Side-chain choices for a minibinder against a Shouchella ECF sigma factor

How does a small protein hold a surface that is partly oily and partly charged? This site on the ECF-type RNA polymerase sigma factor from Shouchella sets leucine, methionine and aromatic rings among arginines, lysines and acids. A binder has to cover the nonpolar groups while leaving the polar ones a partner or a path to water. Every structure and binding effect described here is a computed estimate that would need confirming by experiment.

The target: MTDEELARKAISGNVAAFESLLMAHYEKLYYTAMKYTNQHNDALDAIQEASCKAYLSIHKLNHPQYFMTWVTKILIRECYQLLQKQKKMIPFEDADLFKKLEGHQEAPAHASTLSAALLDLDQKYQSAIILHYYHDLPIKEVAEIMKKPQSTIKSYLLRGRKRMKAYFERSERLHGTII

The starting minibinder, 73 residues long: MKRDLDGKEFDTAEEMAAYVKEKMQEAIDAGDLDLAFEEFMYFFAAYADPEEAEEEERELSRLYHDADRKAAQ

Here is the predicted structure of the unmutated complex.
């Protein structure tokens, strides 16, 4: 049974179909949650909360083929909320929530190159780019997550692009100027 | 404005996007979605003003996310 077929049943209230969808994609959800929370128990908590919220709102999903994108967005919000709760309880004077969003991803050299470019950015640029381009969240949703105006998110994306251009030019793969 | 990626010179955003698309597809075919996203990010960085290559950027982003959705199946 395809994701789309299971999602249609879940939208109609079929609990077993909803659970099958989540279980079919659990490893991707777990990997995503770990990238943000960097803690096994926090990742499980975020997934549990996201699953509950997704179940309660699946009837709002207009396009069943986008179930994974949709549930992943819910999960990212839960991870962000959990990290904000931790920040509120323990001040992070030397750390930013956005540094945690980069996580402790131990990756091959190719992913390490991208991770290094992102780490060179100011955290607000990093987070905007990761949320919008990597996780495919609309600017409106990124703005809600980061608690910033949409115009500010657009500015972060623009400035982050310029910084990443400079970083990649040092890798000698990318050369070019606008004069 | 000309851009240079991997020692290749591109006169237009369309030419560079075609090259990046090829590199992304090679990575996708190899099962390396992280590399595919990194290739997209080179195009993203090359066109610092998003209005210069907005359509091309959307097409490349769609390629990555279509592949990502298929891998989740």

Edits always refer to the binder, and each design is built on the best design so far, initially the starting sequence.

1. Tell me, does D4I/H65Q compromise predicted binding? In the binder's first strand, D4 pairs backbone to backbone with target H175, while H65 in helix 3 hydrogen bonds to the backbone of target Y133 and rests against target D136. Yes, predicted binding is compromised, and the start stays. The new complex is too uncertain to read. Glutamine may be a poor substitute for the histidine ring, but either edit could be responsible.

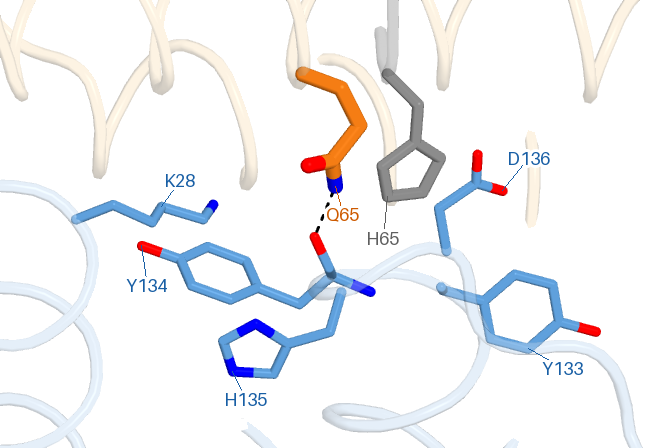
H65Q near target Y133, Y134 and D136, with the old side chain gray, the new one orange and target residues blue. The close-ups each come from a single predicted structure, whose polar contacts are dashed; a bond that most other predictions lack is treated as absent in the text.

2. Does H65K alone, replacing that same histidine beside target Y133 and D136, strengthen or weaken the modelled complex? It is predicted to weaken it, so H65 stays. No reliable placement emerges for the variant. Lysine might seem a natural neighbor for an aspartate, so the result suggests that histidine's shape and hydrogen-bond geometry matter more here than positive charge.

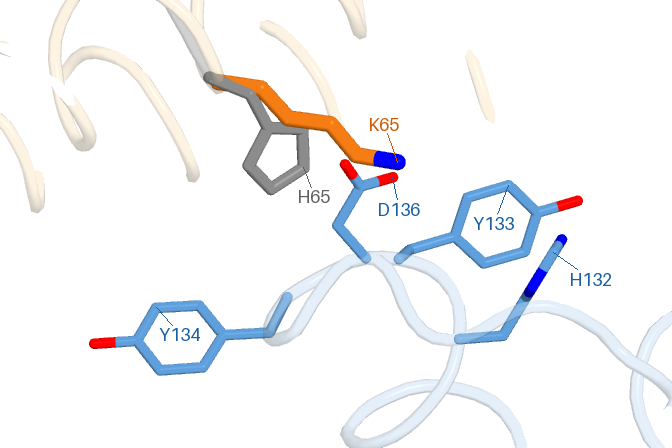
H65K, overlaid on the earlier design's pose, with target H132, Y133, Y134 and D136.

3. The binder's M1 touches target I178, and F37 in helix 2 lies against target L114, Y133 and Y134. Following M1F/F37L, how does the binder compare with the best design so far? It is expected to bind worse, and both edits are dropped. Its contacts cannot be assigned with confidence. Leucine may fail to span the patch that the ring covers, though the edit at the chain's tip could also contribute.

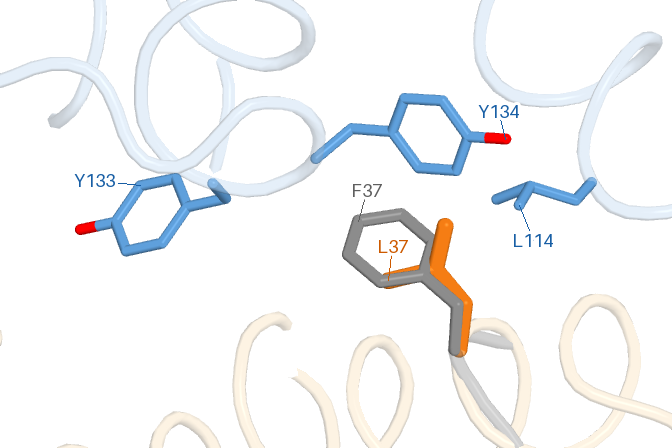
F37L, overlaid on the earlier design's pose, with target L114, Y133 and Y134.

4. Can you tell me whether M41F/F44D is predicted to bind less or more avidly? Both positions lie in helix 2, where M41 meets target L114 and M164, and F44 covers target I129, Y133 and R161 while its backbone bonds to that arginine. Less avidly, by prediction, so neither edit is kept. The geometry is unresolved. Burying an aspartate could be costly, as could forcing a rigid ring into a flexible methionine's space.

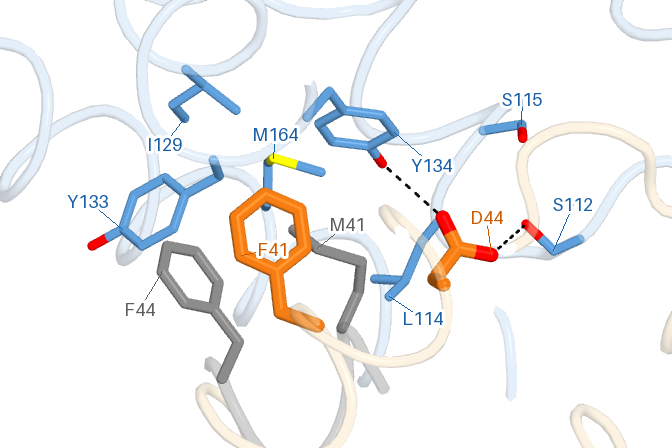
M41F/F44D among target L114, I129, Y133 and M164.

5. In helix 2, E38 leans on target L114, and in helix 3, R69 leans on target Y66. Is E38D/R69K something I'd regret ordering? Probably, because computed binding gets far worse, and we stay with the start. There is no trustworthy pose to inspect. Both edits preserve charge, which points toward side-chain length or shape at one or both positions.

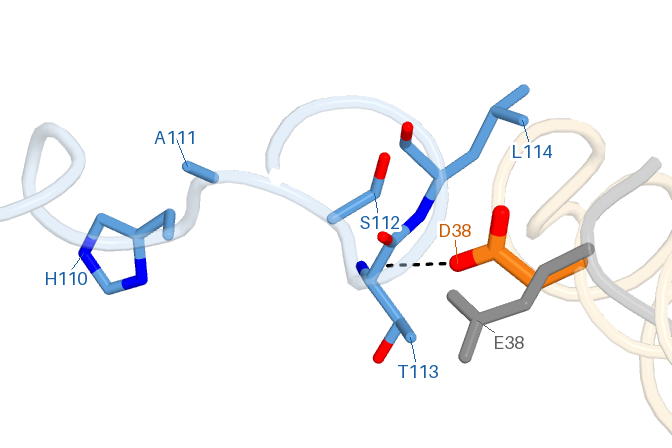
E38D beside the target stretch from H110 to L114.

6. Tell me whether E38K/A48L is expected to compromise binding. It reverses the charge next to target L114 and enlarges a loop alanine that touches target K162. Yes, modelled binding suffers, and the pair is set aside. Where the new side chains settle is unclear. Lysine may suit a leucine neighbor poorly, or the loop may lack room for a larger residue.

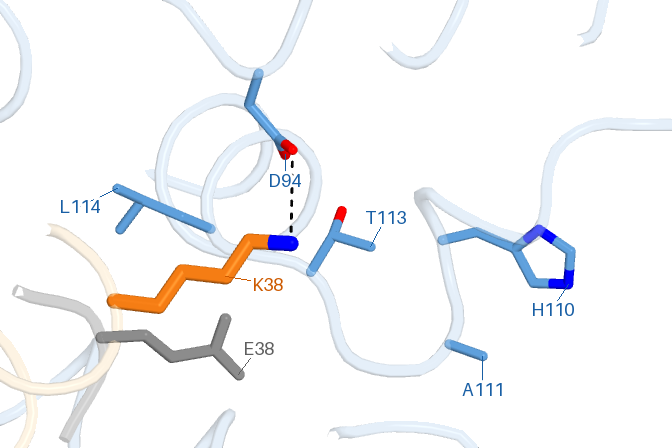
E38K with target D94, H110, T113 and L114.

7. Does F37V/Y42P strengthen or weaken the modelled complex? It replaces two helix 2 rings: F37, against target L114, Y133 and Y134, and Y42, against target F168, R173 and L174. It weakens the predicted complex greatly, and the start remains best. No dependable arrangement is found. Proline lacks the amide hydrogen that a helix uses, so a distorted backbone may compound the loss of aromatic surface.

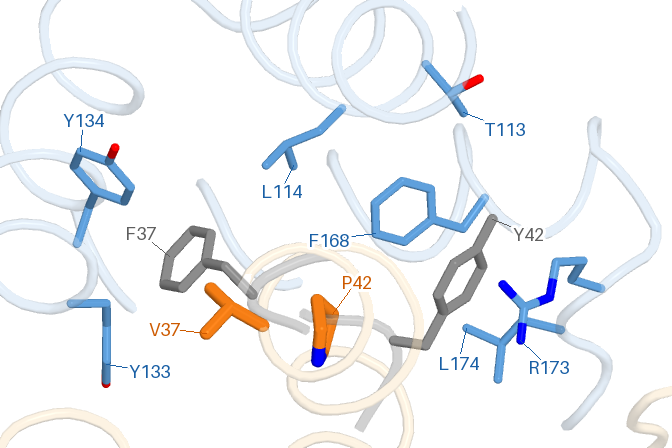
F37V/Y42P, overlaid on the earlier design's pose, with target L114, Y133, Y134, F168 and R173.

8. The binder's D4 pairs with target H175, whereas D68 in helix 3 has no steady partner. Following D4Y/D68K, how does the binder compare? It is predicted to bind better and becomes the best design so far. Y4 rests on target G176, without the old backbone bond, and K68 lies along target Y134 and hydrogen bonds to its backbone. Binder Y64 also reaches that tyrosine and binder D34 approaches the like-charged target E93, while the binder's M1, F40 and A46 lose contacts. A firmer hold by helix 3 is a plausible reason, although this comparison cannot divide the credit.

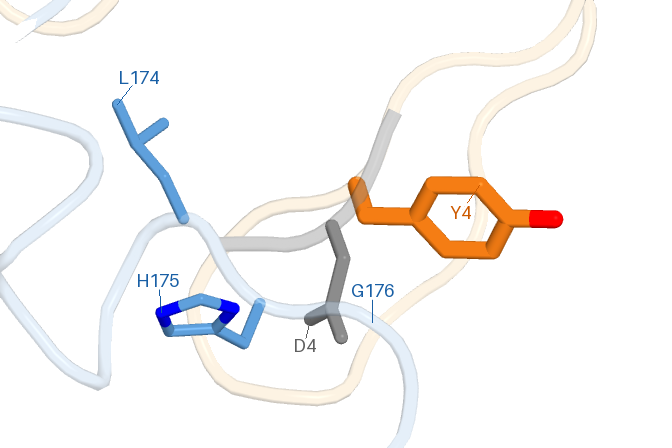
D4Y beside target L174, H175 and G176.

9. In this new background, the binder's E38 hydrogen bonds to target S112 and touches target L114. Would you say E38L is predicted to bind less or more avidly? More avidly, according to the prediction, and the edit is carried forward. Leucine nestles among target H110, T113, L114 and F168, and the binder's D32 and L35 now engage that histidine too. This largely nonpolar hollow probably rewards a side chain that sheds water cheaply, which also fits the poor showing of the designs with aspartate or lysine here.

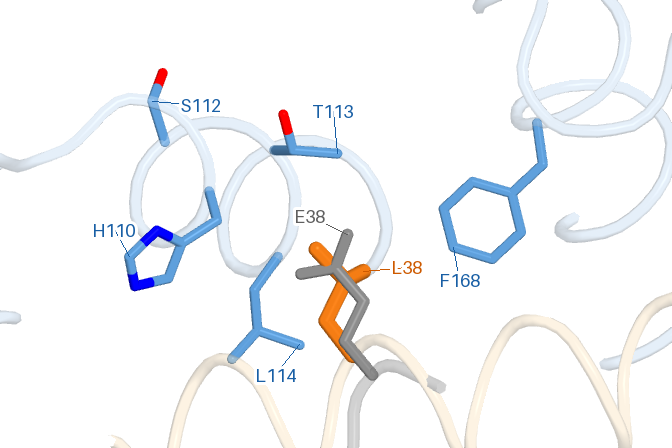
E38L among target H110, S112, T113, L114 and F168.

10. Would I regret ordering K68E, which replaces the lysine that lies along target Y134 and bonds to its backbone? Probably, since predicted binding gets worse, so K68 stays. Glutamate finds no lasting contact, and a new salt bridge from binder R69 to target D136 evidently does not compensate. The likely reason is that lysine can donate a hydrogen bond to a backbone carbonyl, which a carboxylate cannot do.

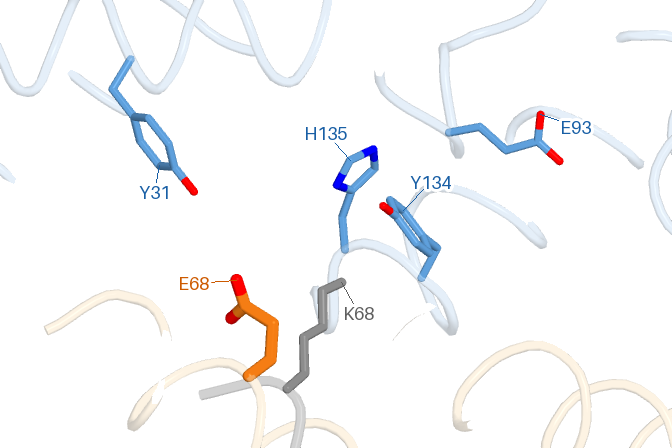
K68E with target Y31, E93, Y134 and H135.

11. In helix 2, L33 only grazes target E93, while L38 sits among target H110, T113, L114 and F168. Tell me, does L33H/L38Q compromise predicted binding? Yes, the computed loss is large, and both leucines stay. H33 has no steady partner, Q38 keeps only target L114, and binder D32 lets go of target H110. A polar amide in the nonpolar hollow seems the likelier cause, but the histidine may share the blame.

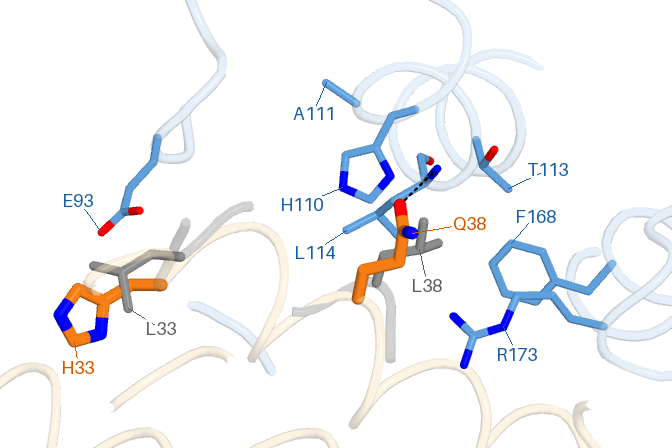
L33H/L38Q with target E93, H110, T113, L114 and F168.

12. Does E39Y/F44V strengthen or weaken the modelled complex? In helix 2, E39 forms a salt bridge with target R173, and F44 now presses on target Y133, R161 and M164. The pair is predicted to strengthen the complex, and both edits join the best design so far. Y39 merely brushes target R173. V44 still touches target Y133 and R161 and keeps the backbone bond to the latter, while binder M41 trades target F168 for Y133. A smaller nonpolar residue may let the helix settle differently, but the contacts do not clearly explain the gain or show which edit supplies it.

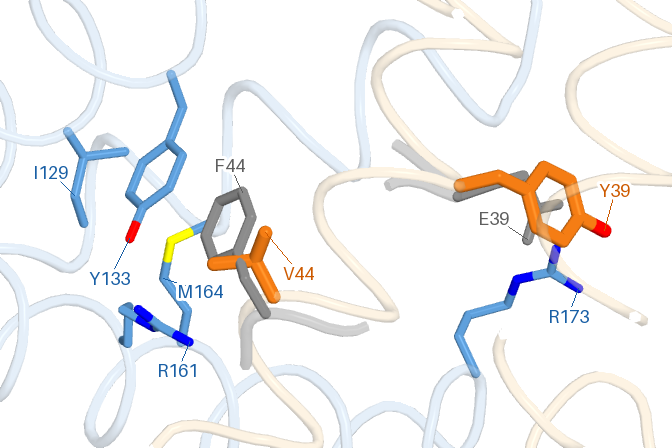
E39Y/F44V with target I129, Y133, R161, M164 and R173.

13. Target H110 takes a hydrogen bond from the binder's loop residue D32 and touches L35 in the binder's helix 2. Following D32P/L35A, how does predicted binding compare? It is computed to be comparable, and the edits are not adopted. Neither new residue keeps a steady contact, which suggests that these interactions at the rim add little, perhaps because water serves the histidine about as well.

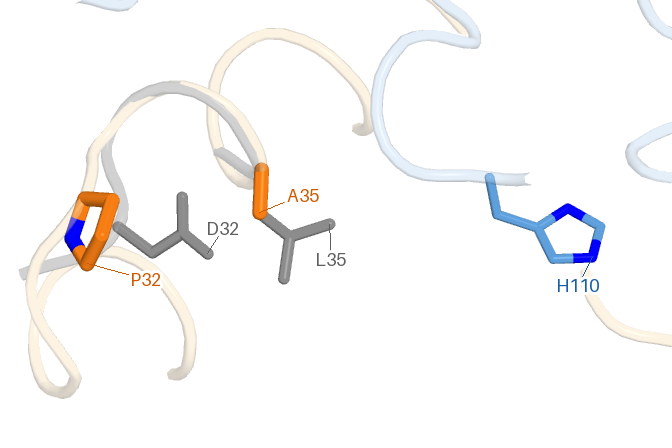
D32P/L35A beside target H110.

14. May I ask whether Y4I/D32A is expected to bind less or more avidly? Here the binder's Y4 lies on target H175 and G176, and its D32 bonds to target H110. About equally avidly, by prediction, so the best design so far stands. I4 just reaches target I179, A32 has no stable partner, and binder D34 moves away from target E93. Either the lost contacts are worth little, or separating the two acids offsets them.

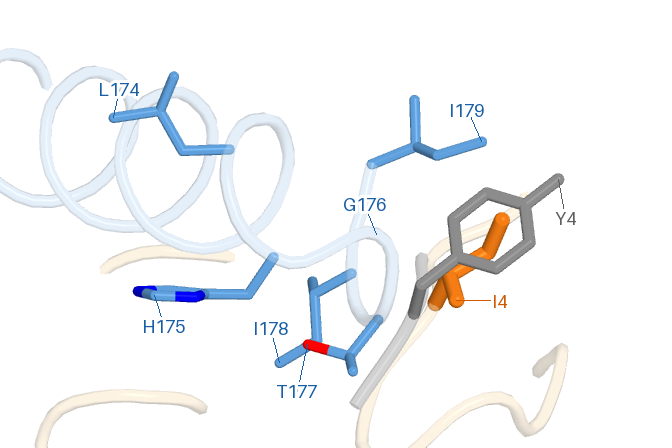
Y4I along the target stretch from L174 to I179.

15. Is Y4N/D34E an order I'd regret? It removes the ring from target H175 and G176 and lengthens the helix 2 acid next to target E93. Not really, as expected binding is about unchanged, though the edits are not kept. N4 makes no consistent contact, and E34 adds target P108 while staying near the same negative charge. The binder's D6 and Y42 lose contacts with target R173, so this edge of the interface appears forgiving.

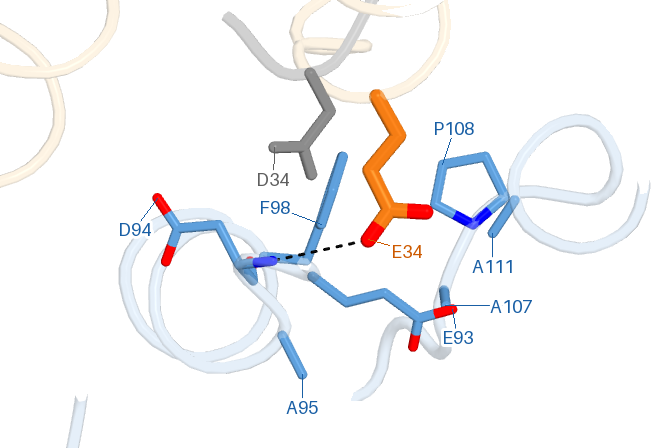
D34E with target E93, D94, F98 and P108.

16. Tell me whether Y4I by itself, taking the strand's tyrosine off target H175 and G176, compromises modelled binding. No, predicted binding is essentially intact, and with no gain, Y4 stays. Isoleucine skims target I178 and I179, and the binder's D6 and Y42 again lose contacts with target R173. The tyrosine ring therefore seems dispensable. Together with K68E, this hints that lysine matters more in the D4Y/D68K pair.

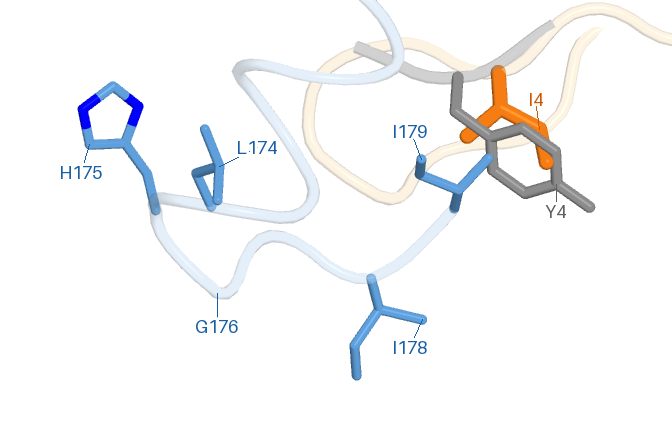
Y4I with target L174, H175, G176, I178 and I179.

The best design overall is design 12, which carries D4Y/E38L/E39Y/F44V/D68K and is predicted to bind far better than the start, with a confidently modelled interface.

Its sequence: MKRYLDGKEFDTAEEMAAYVKEKMQEAIDAGDLDLAFLYFMYFVAAYADPEEAEEEERELSRLYHDAKRKAAQ

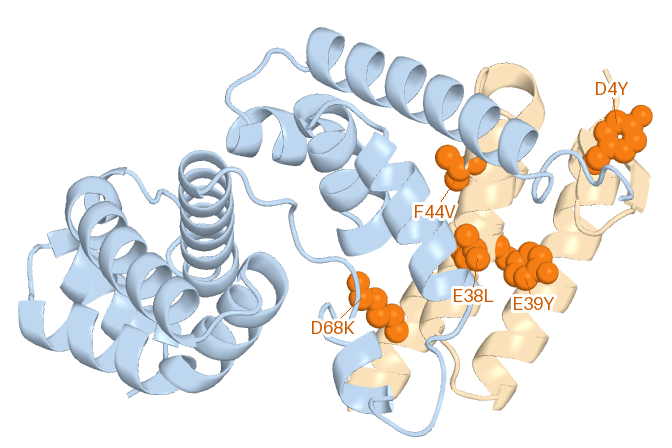
The whole final complex, with the target pale blue, the binder pale orange and the side chains that differ from the start as orange spheres.

So what does this target want from a binder? The predictions favor a nonpolar face on helix 2, laid across target L114, Y133, M164 and F168. The clearest preference is for leucine at binder position 38. Around it sit the binder's aromatic F37 and Y42, flexible M41 and small A45, although no single edit tests their separate worth. Valine serves at position 44 when paired with tyrosine at 39. On helix 3, the predictions favor histidine at 65 and lysine at 68, which hydrogen bond to the backbone of target Y133 and Y134. Target R161 is held by the binder's backbone at 44 and 47 and by a salt bridge from binder E57.

The predictions count against lysine at binder position 65 and glutamate at 68. Paired edits also warn, less certainly, against charged or polar residues at 38, a smaller side chain at 37, proline at 42 and an acid at 44. Binder positions 4, 32, 34 and 35 accept several replacements with little change in predicted binding, so they appear to offer the most freedom.